Designing a minibinder against a Dictyostelium CENP-V/GFA domain-containing protein

Target sequence: MEINENTKEFFGSCHCGNVRFHCKLETELLNTETLRCNCSYCLKVRFWEIIVCPKDFKLLKGENDQGNYLNGSKVNDNYFCKGCGVNTYSLIKMEGVPNAPFYAVNVTTIEGITHEQLSKLKITFLDGATDNWQNEPKYHSHI

Starting binder sequence: QELTSSEFLQELRRAYRRLYRELQREARRGGGADSERILRRLRRRLRFLRVIIRILERRRAAQ

Folding the sequences together gives this model.
Amino acid sequence: MEINENTKEFFGSCHCGNVRFHCKLETELLNTETLRCNCSYCLKVRFWEIIVCPKDFKLLKGENDQGNYLNGSKVNDNYFCKGCGVNTYSLIKMEGVPNAPFYAVNVTTIEGITHEQLSKLKITFLDGATDNWQNEPKYHSHI
Amino acid sequence: QELTSSEFLQELRRAYRRLYRELQREARRGGGADSERILRRLRRRLRFLRVIIRILERRRAAQ
Repeated sequence: MEINENTKEFFGSCHCGNVRFHCKLETELLNTETLRCNCSYCLKVRFWEIIVCPKDFKLLKGENDQGNYLNGSKVNDNYFCKGCGVNTYSLIKMEGVPNAPFYAVNVTTIEGITHEQLSKLKITFLDGATDNWQNEPKYHSHI
Repeated sequence: QELTSSEFLQELRRAYRRLYRELQREARRGGGADSERILRRLRRRLRFLRVIIRILERRRAAQ
């Protein structure tokens, strides 16, 4: 599927193809803000993410081909493909907010996106390592 | 069960208000190490929630 300036939905997959999903966005993909967090987990897996609202995510293939790593307070489901190891997406849940989980989807799993398009995406850097979410981390060129 | 993007943002805002009121109530009770732990947890959750709300608000404003 070709990604262009009007695209508001995408398919994503791991490297080996065992896990595949579909996402919708309320705005154009190429104009949607993406995130990189410096928290321990995100740094180790090099997680470059886009927030996808609950209704807009659908797993199409590979429900039984995924592993699930629970991190932090053990409420976030961090999925990865058991076949190739790619960290495809996470289901983010917040203590005290049971009715509003959301997906953080690995931007590099987006099918059909070019290197040029990836290089132009807006990235907001978050300081989760110190719970200083409202401020950009002092160091971020490495994340 | 599954929320649209507009409903999701509204639910996050409602959750923020609810947790903020809980913070206020706990602060008025006062007292002790247990109260301080509860307040720290509530403040952490509110900070994270605010950032997610702000990101989604920026996304909608760009439409």

All structures here are computed rather than measured, as is every verdict on whether a mutation helps, harms or leaves binding unchanged.

1. What does L3P+L12R+L19Q+R47M do to the starting binder? Its Leu3 and Arg47 hydrogen-bond to the backbone of target Lys55 and Asp131, respectively, while Leu12 grazes target Met94 and Ala100, and Leu19 grazes Val97. The variant ranks far lower, with no reliable binding pose. Proline lacks a backbone NH, and Arg12 puts a charge near nonpolar groups, but no single mutation can be blamed.

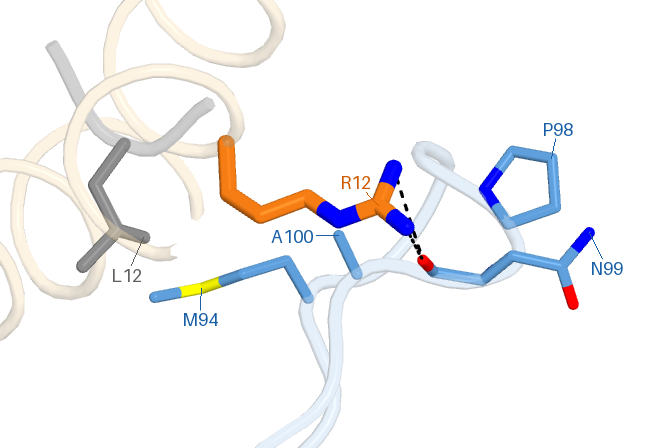
L12R near target Met94, Pro98, Asn99 and Ala100, with the old side chain in gray, the new one in orange and target residues in blue. The close-ups each come from a single predicted structure, whose polar contacts are dashed; the discussion ignores those that don't recur across predictions.

2. How does R44L fare, given that Arg44 of binder helix 2 rests against target Asp131? It is predicted to bind worse than the starting design, still the running best. Leucine keeps that contact, and the binder gains packing on target Phe102 and Leu126 while losing it on Ile51. An acidic neighbor probably suits arginine better than a hydrocarbon.

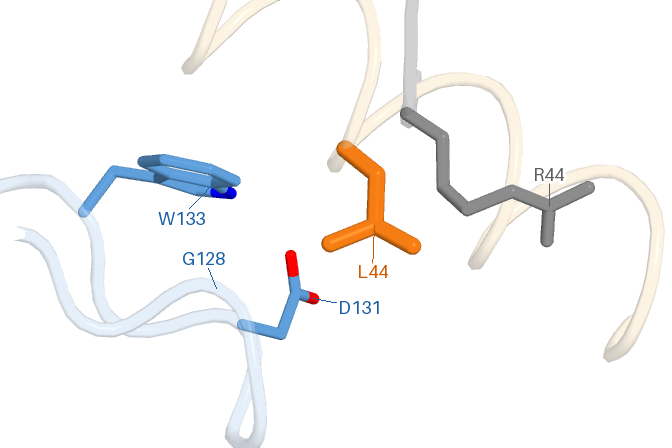
R44L with target Gly128, Asp131 and Trp133.

3. What follows from R45H, where helix 2 leans on target Glu95? The design ranks about level with the running best and is not kept. Histidine preserves the packing and adds a hydrogen bond to Glu95, suggesting that another polar side chain can stand in for arginine here.

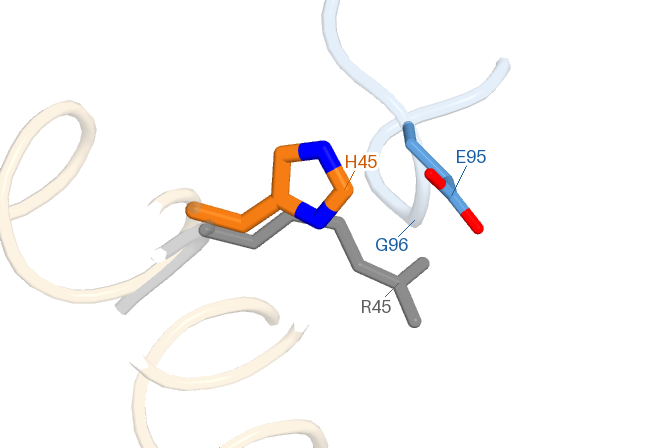
R45H with target Glu95 and Gly96.

4. What happens with I55F? Binder Ile55, in helix 2, sits against target Glu33, Leu35 and Ile51. The mutation is strongly disfavored by the calculation. Phenylalanine touches the same residues, but the binder's Leu3 and Ser5 lose their contacts with target Lys55 and Cys53. The bulky ring may change how the whole binder sits.

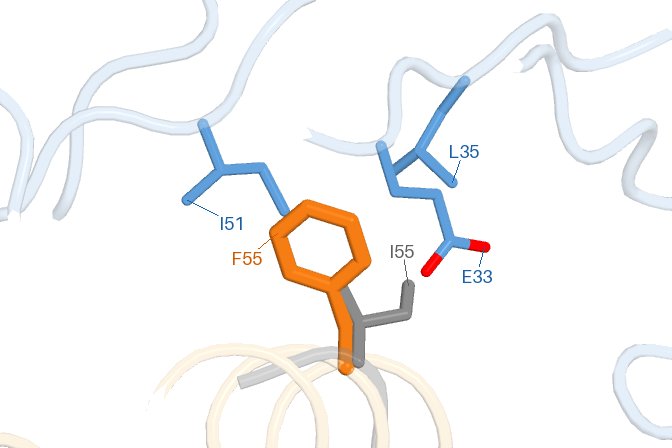
I55F with target Glu33, Leu35 and Ile51.

5. How does L3I+E11F+L19K+R58D compare? Binder Leu3 bonds to the backbone of target Lys55, Glu11 packs against Asn99, Leu19 brushes Val97, and Arg58 forms a salt bridge with Glu33. The combination underperforms the running best in silico. The pose shifts: Ile3 meets target Ala100, Phe11 meets Val97, and Lys19 pairs with Glu95. Asp58 now places a negative charge beside target Glu33, a plausible cost, though the mutations are not tested separately.

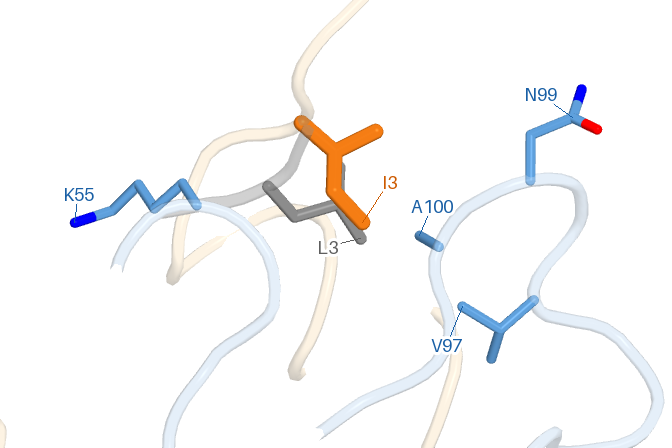
L3I with target Lys55, Val97, Asn99 and Ala100.

6. What comes of V51A+R54Q+I55M+R59P, all in helix 2? Val51 lies on target Trp133, Arg54 just reaches Gln134, and Ile55 contacts Glu33, Leu35 and Ile51. Arg59 pairs with target Glu26, packs against Thr27 and Thr32, and bonds to the Ile51 backbone. This design ranks far worse and has no dependable pose. Proline could both disrupt the helix and erase the arginine's interactions, but the other mutations may share the blame.

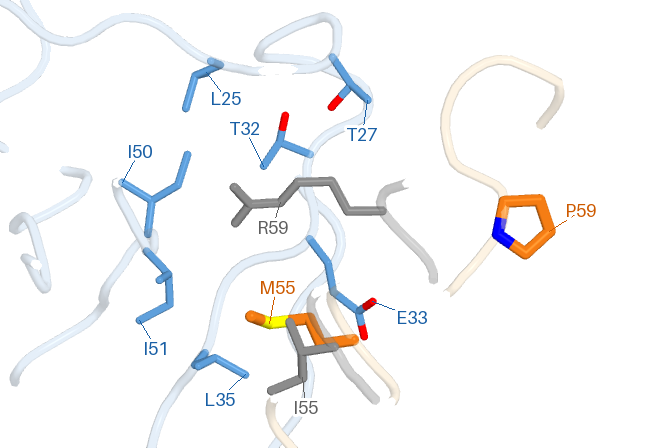
I55M and R59P with target Leu25, Thr27, Thr32, Glu33, Leu35, Ile50 and Ile51.

7. What is the effect of E2S+R41L+R47K+R59Q? Binder Glu2 touches target Lys55, Arg41 and Arg59 form salt bridges with Glu95 and Glu26, respectively, and Arg47 bonds to the Asp131 backbone. The variant is predicted to bind much worse. Ser2 still touches Lys55, but Leu41 has no stable partner, Lys47 only skims the target, and Gln59 retains just the packing on Thr32. The lost polar interactions probably contribute, in unknown proportions.

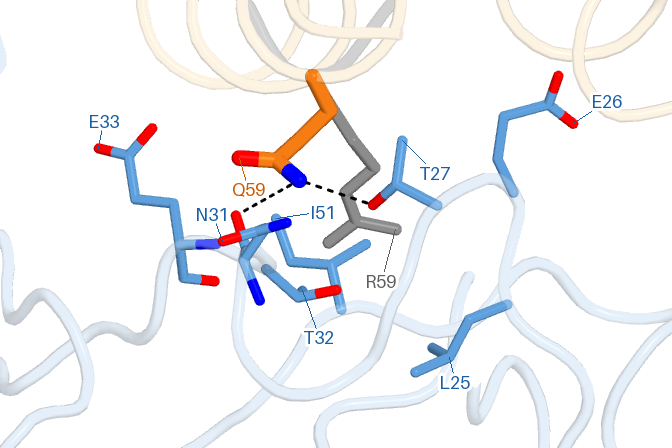
R59Q with target Leu25, Glu26, Thr27, Asn31, Thr32, Glu33 and Ile51.

8. What does E2P do in the binder's N-terminal loop, where Glu2 lies against target Lys55? It ranks higher and becomes the running best. Proline packs against both Pro54 and Lys55 of the target, and binder Leu3 gains contact with Ala100, although Ile55 leaves target Glu33. The rigid ring may steady the loop while offering a small nonpolar surface.

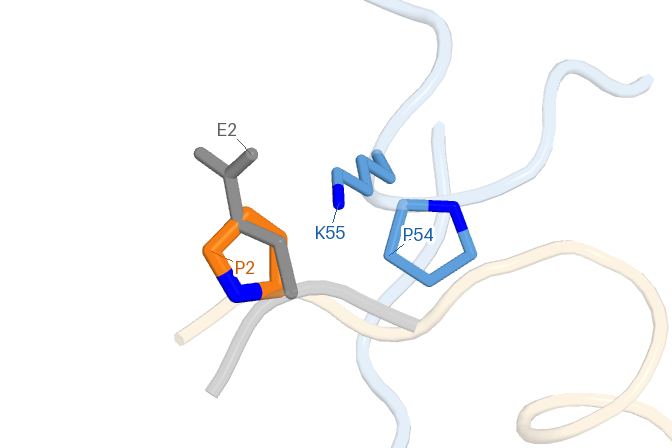
E2P with target Pro54 and Lys55.

9. How does S5N fare at the start of helix 1, where Ser5 nestles against target Glu26 and Cys53? The calculation disfavors it. Asparagine keeps the packing and hydrogen-bonds to target Glu26 and Asp56, but the binder loses Leu3's backbone bond to Lys55, Arg44's salt bridge to Asp131 and Ile55's contact with Ile51. Accommodating the larger side chain may cost more than its new bonds return.

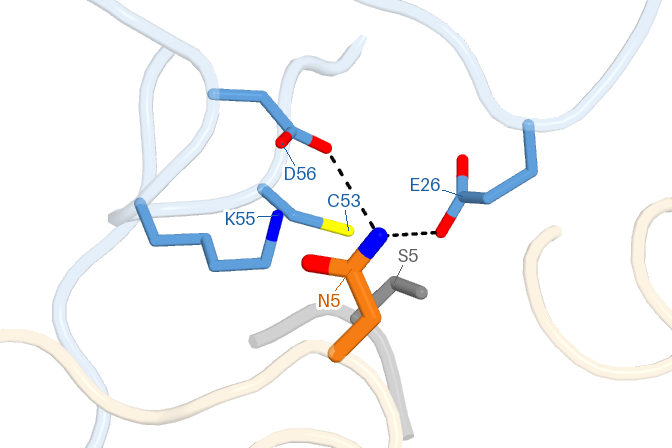
S5N with target Glu26, Cys53, Lys55 and Asp56.

10. What happens with R59M? In the running best, Arg59 pairs with target Glu26, packs against Thr32 and Ile51, and bonds to the Ile51 backbone. The mutant ranks far lower. Methionine only brushes target Thr27, Thr32 and Ile51, and new contacts elsewhere do not compensate. A long side chain is apparently not enough without arginine's charged, hydrogen-bonding tip.

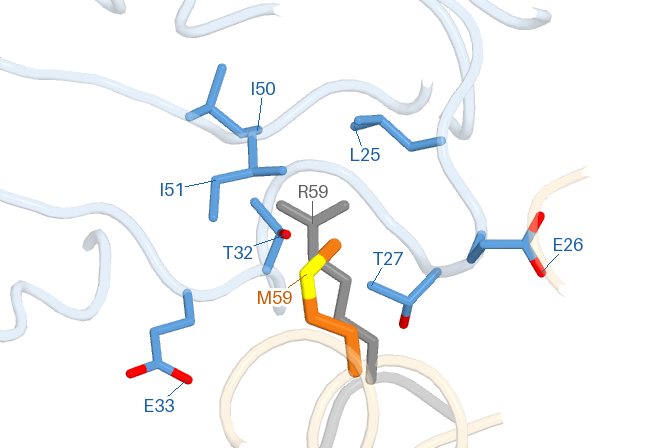
R59M with target Leu25, Glu26, Thr27, Thr32, Glu33, Ile50 and Ile51.

11. What about R47S, at the helix 2 arginine that bonds to the backbone of target Asp131? It outperforms the running best in silico and is carried forward alongside E2P. Ser47 hydrogen-bonds to target Gln134 through both backbone and side chain, binder Arg50 and Arg54 also engage Gln134, and Ile55 regains target Glu33. The shorter side chain may let this target loop settle closer to the helix.

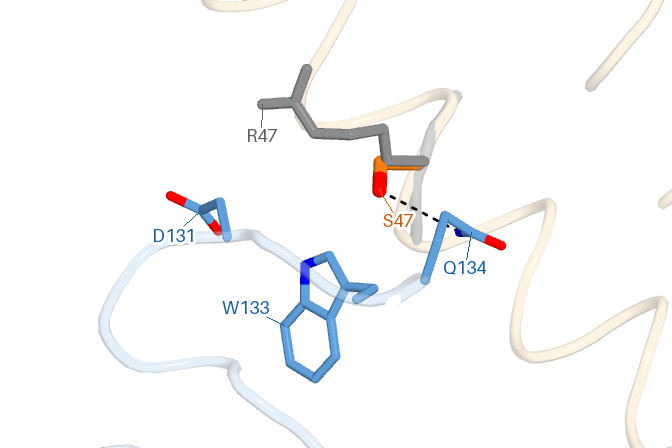
R47S with target Asp131, Trp133 and Gln134.

12. How does T4D compare, when Thr4 in the N-terminal loop hardly reaches target Lys55? Predicted binding is essentially unchanged, and the running best stands. Binder Ile52 picks up contact with target Ile51, but the aspartate remains at the fringe of Lys55, so their opposite charges seem to offer little.

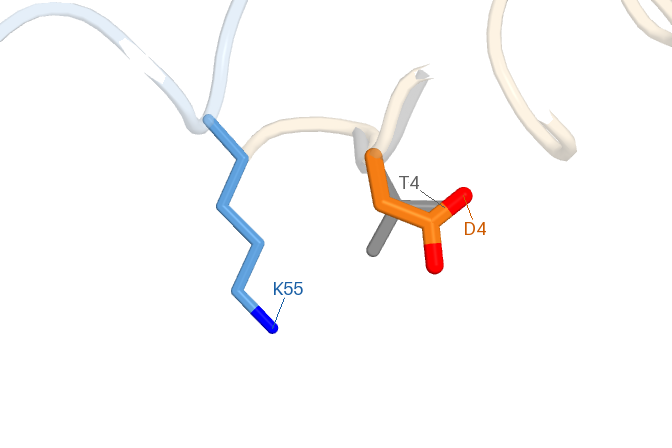
T4D with target Lys55.

13. What does R45Q do, with Arg45 now packing against target Glu95 and bonding to its backbone? It ranks about the same and is not adopted in this trial. Glutamine preserves both interactions, while binder Arg41 loses its salt bridge to Glu95. As with histidine, the result suggests that position 45 needs no positive charge.

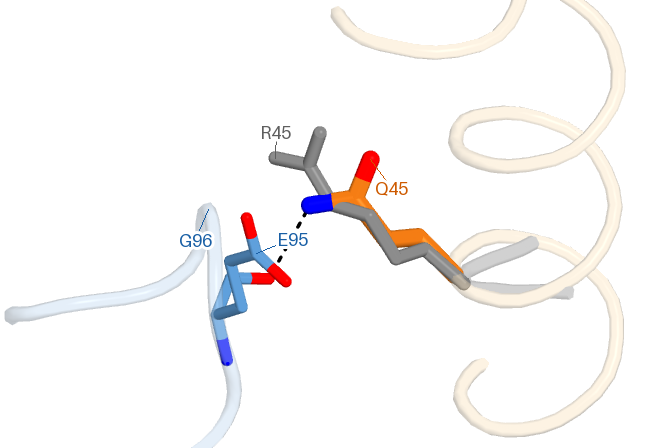
R45Q with target Glu95 and Gly96.

14. What results from S5A+E11Y+R45Q+V51M? Binder Ser5 contacts target Glu26 and Cys53, Glu11 touches Ala100, Arg45 packs against and bonds to Glu95, and Val51 lies on Trp133. The set is favored by the calculation and becomes the running best. Ala5 and Gln45 keep their predecessors' packing. Tyr11 covers target Val97 and Ala100 and bonds to the Pro98 backbone, while Met51 reaches Leu126 as well as Trp133. Broader nonpolar contact may outweigh the loss of the salt bridges from binder Arg41 and Arg44. R45Q was neutral alone, but the credit cannot be divided among the others.

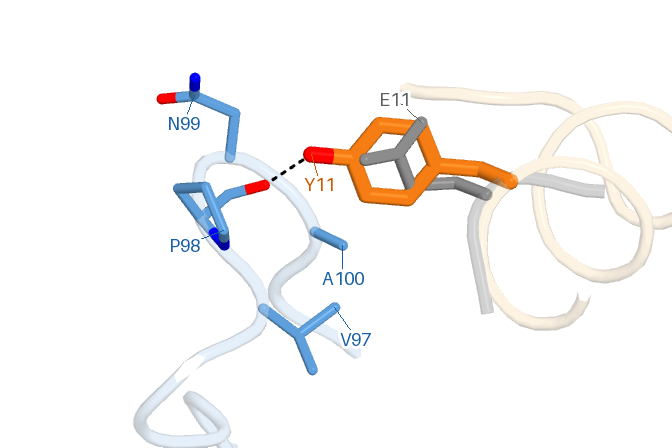
E11Y with target Val97, Pro98, Asn99 and Ala100.

15. How does T4Y fare at the loop threonine that grazes target Lys55? It is predicted to bind worse than the running best. Tyrosine does pack against Lys55, and binder Ile55 gains target Ile51, but Pro2 loses target Pro54 and Tyr11 loses Val97. The large ring may pull the N-terminal region out of place.

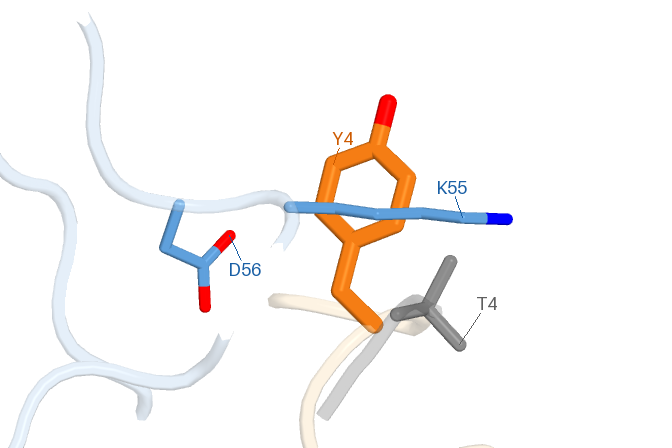
T4Y with target Lys55 and Asp56.

16. What is the effect of R41S, now that Arg41 in helix 2 only skims target Glu95? The ranking holds about steady, so the mutation is not kept. Serine makes similarly faint contact, suggesting that the arginine contributes little in this design.

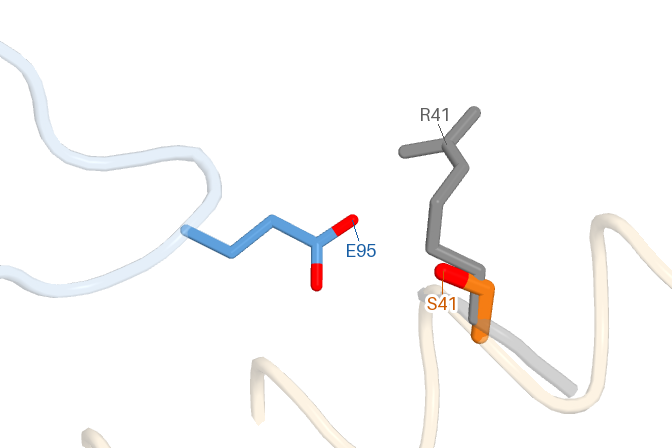
R41S with target Glu95.

The best design overall comes from trial 14 and carries E2P+S5A+E11Y+R45Q+R47S+V51M. It ranks far better than the starting binder, and its interface is predicted with confidence.

Final binder sequence: QPLTASEFLQYLRRAYRRLYRELQREARRGGGADSERILRRLRRQLSFLRMIIRILERRRAAQ

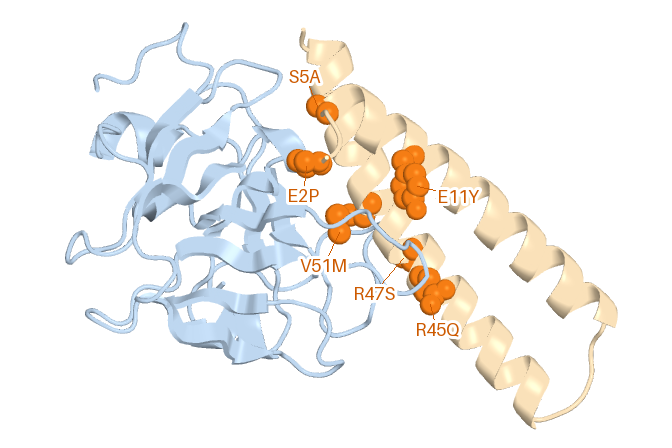
The whole final complex, with the target in pale blue, the binder in pale orange and side chains that differ from the start as orange spheres.

For this target, the predictions favor a nonpolar center with well-placed polar contacts around it. Binder Phe8, Leu12, Ala15, Phe48, Leu49 and Ile52 cover a surface that includes target Ile92, Met94, Val97, Phe102 and Trp133, although none of them was mutated alone. Tyr11 and Met51 extend that coverage, with the caveat that they arrived in a group. Position 55 does much better with isoleucine than with phenylalanine.

Among the binder's polar contacts, the clearest preference is for arginine at 59, reaching target Glu26 and the Ile51 backbone. Arginine also beats leucine at 44, near target Asp131, and Arg58 complements target Glu33. A small serine is favored at 47, beside target Gln134. At the N-terminus, the calculations favor proline at 2, a small residue at 5 and, apparently, an intact backbone bond from Leu3 to target Lys55. Position 45 accepts histidine or glutamine, 41 accepts serine and 4 accepts aspartate.

The predictions argue against aromatic bulk at binder positions 4 and 55, asparagine at 5, and nonpolar replacements for Arg44 or Arg59. More tentatively, since they appeared only in combinations, they also discourage an acid facing target Glu33 and a proline within helix 2.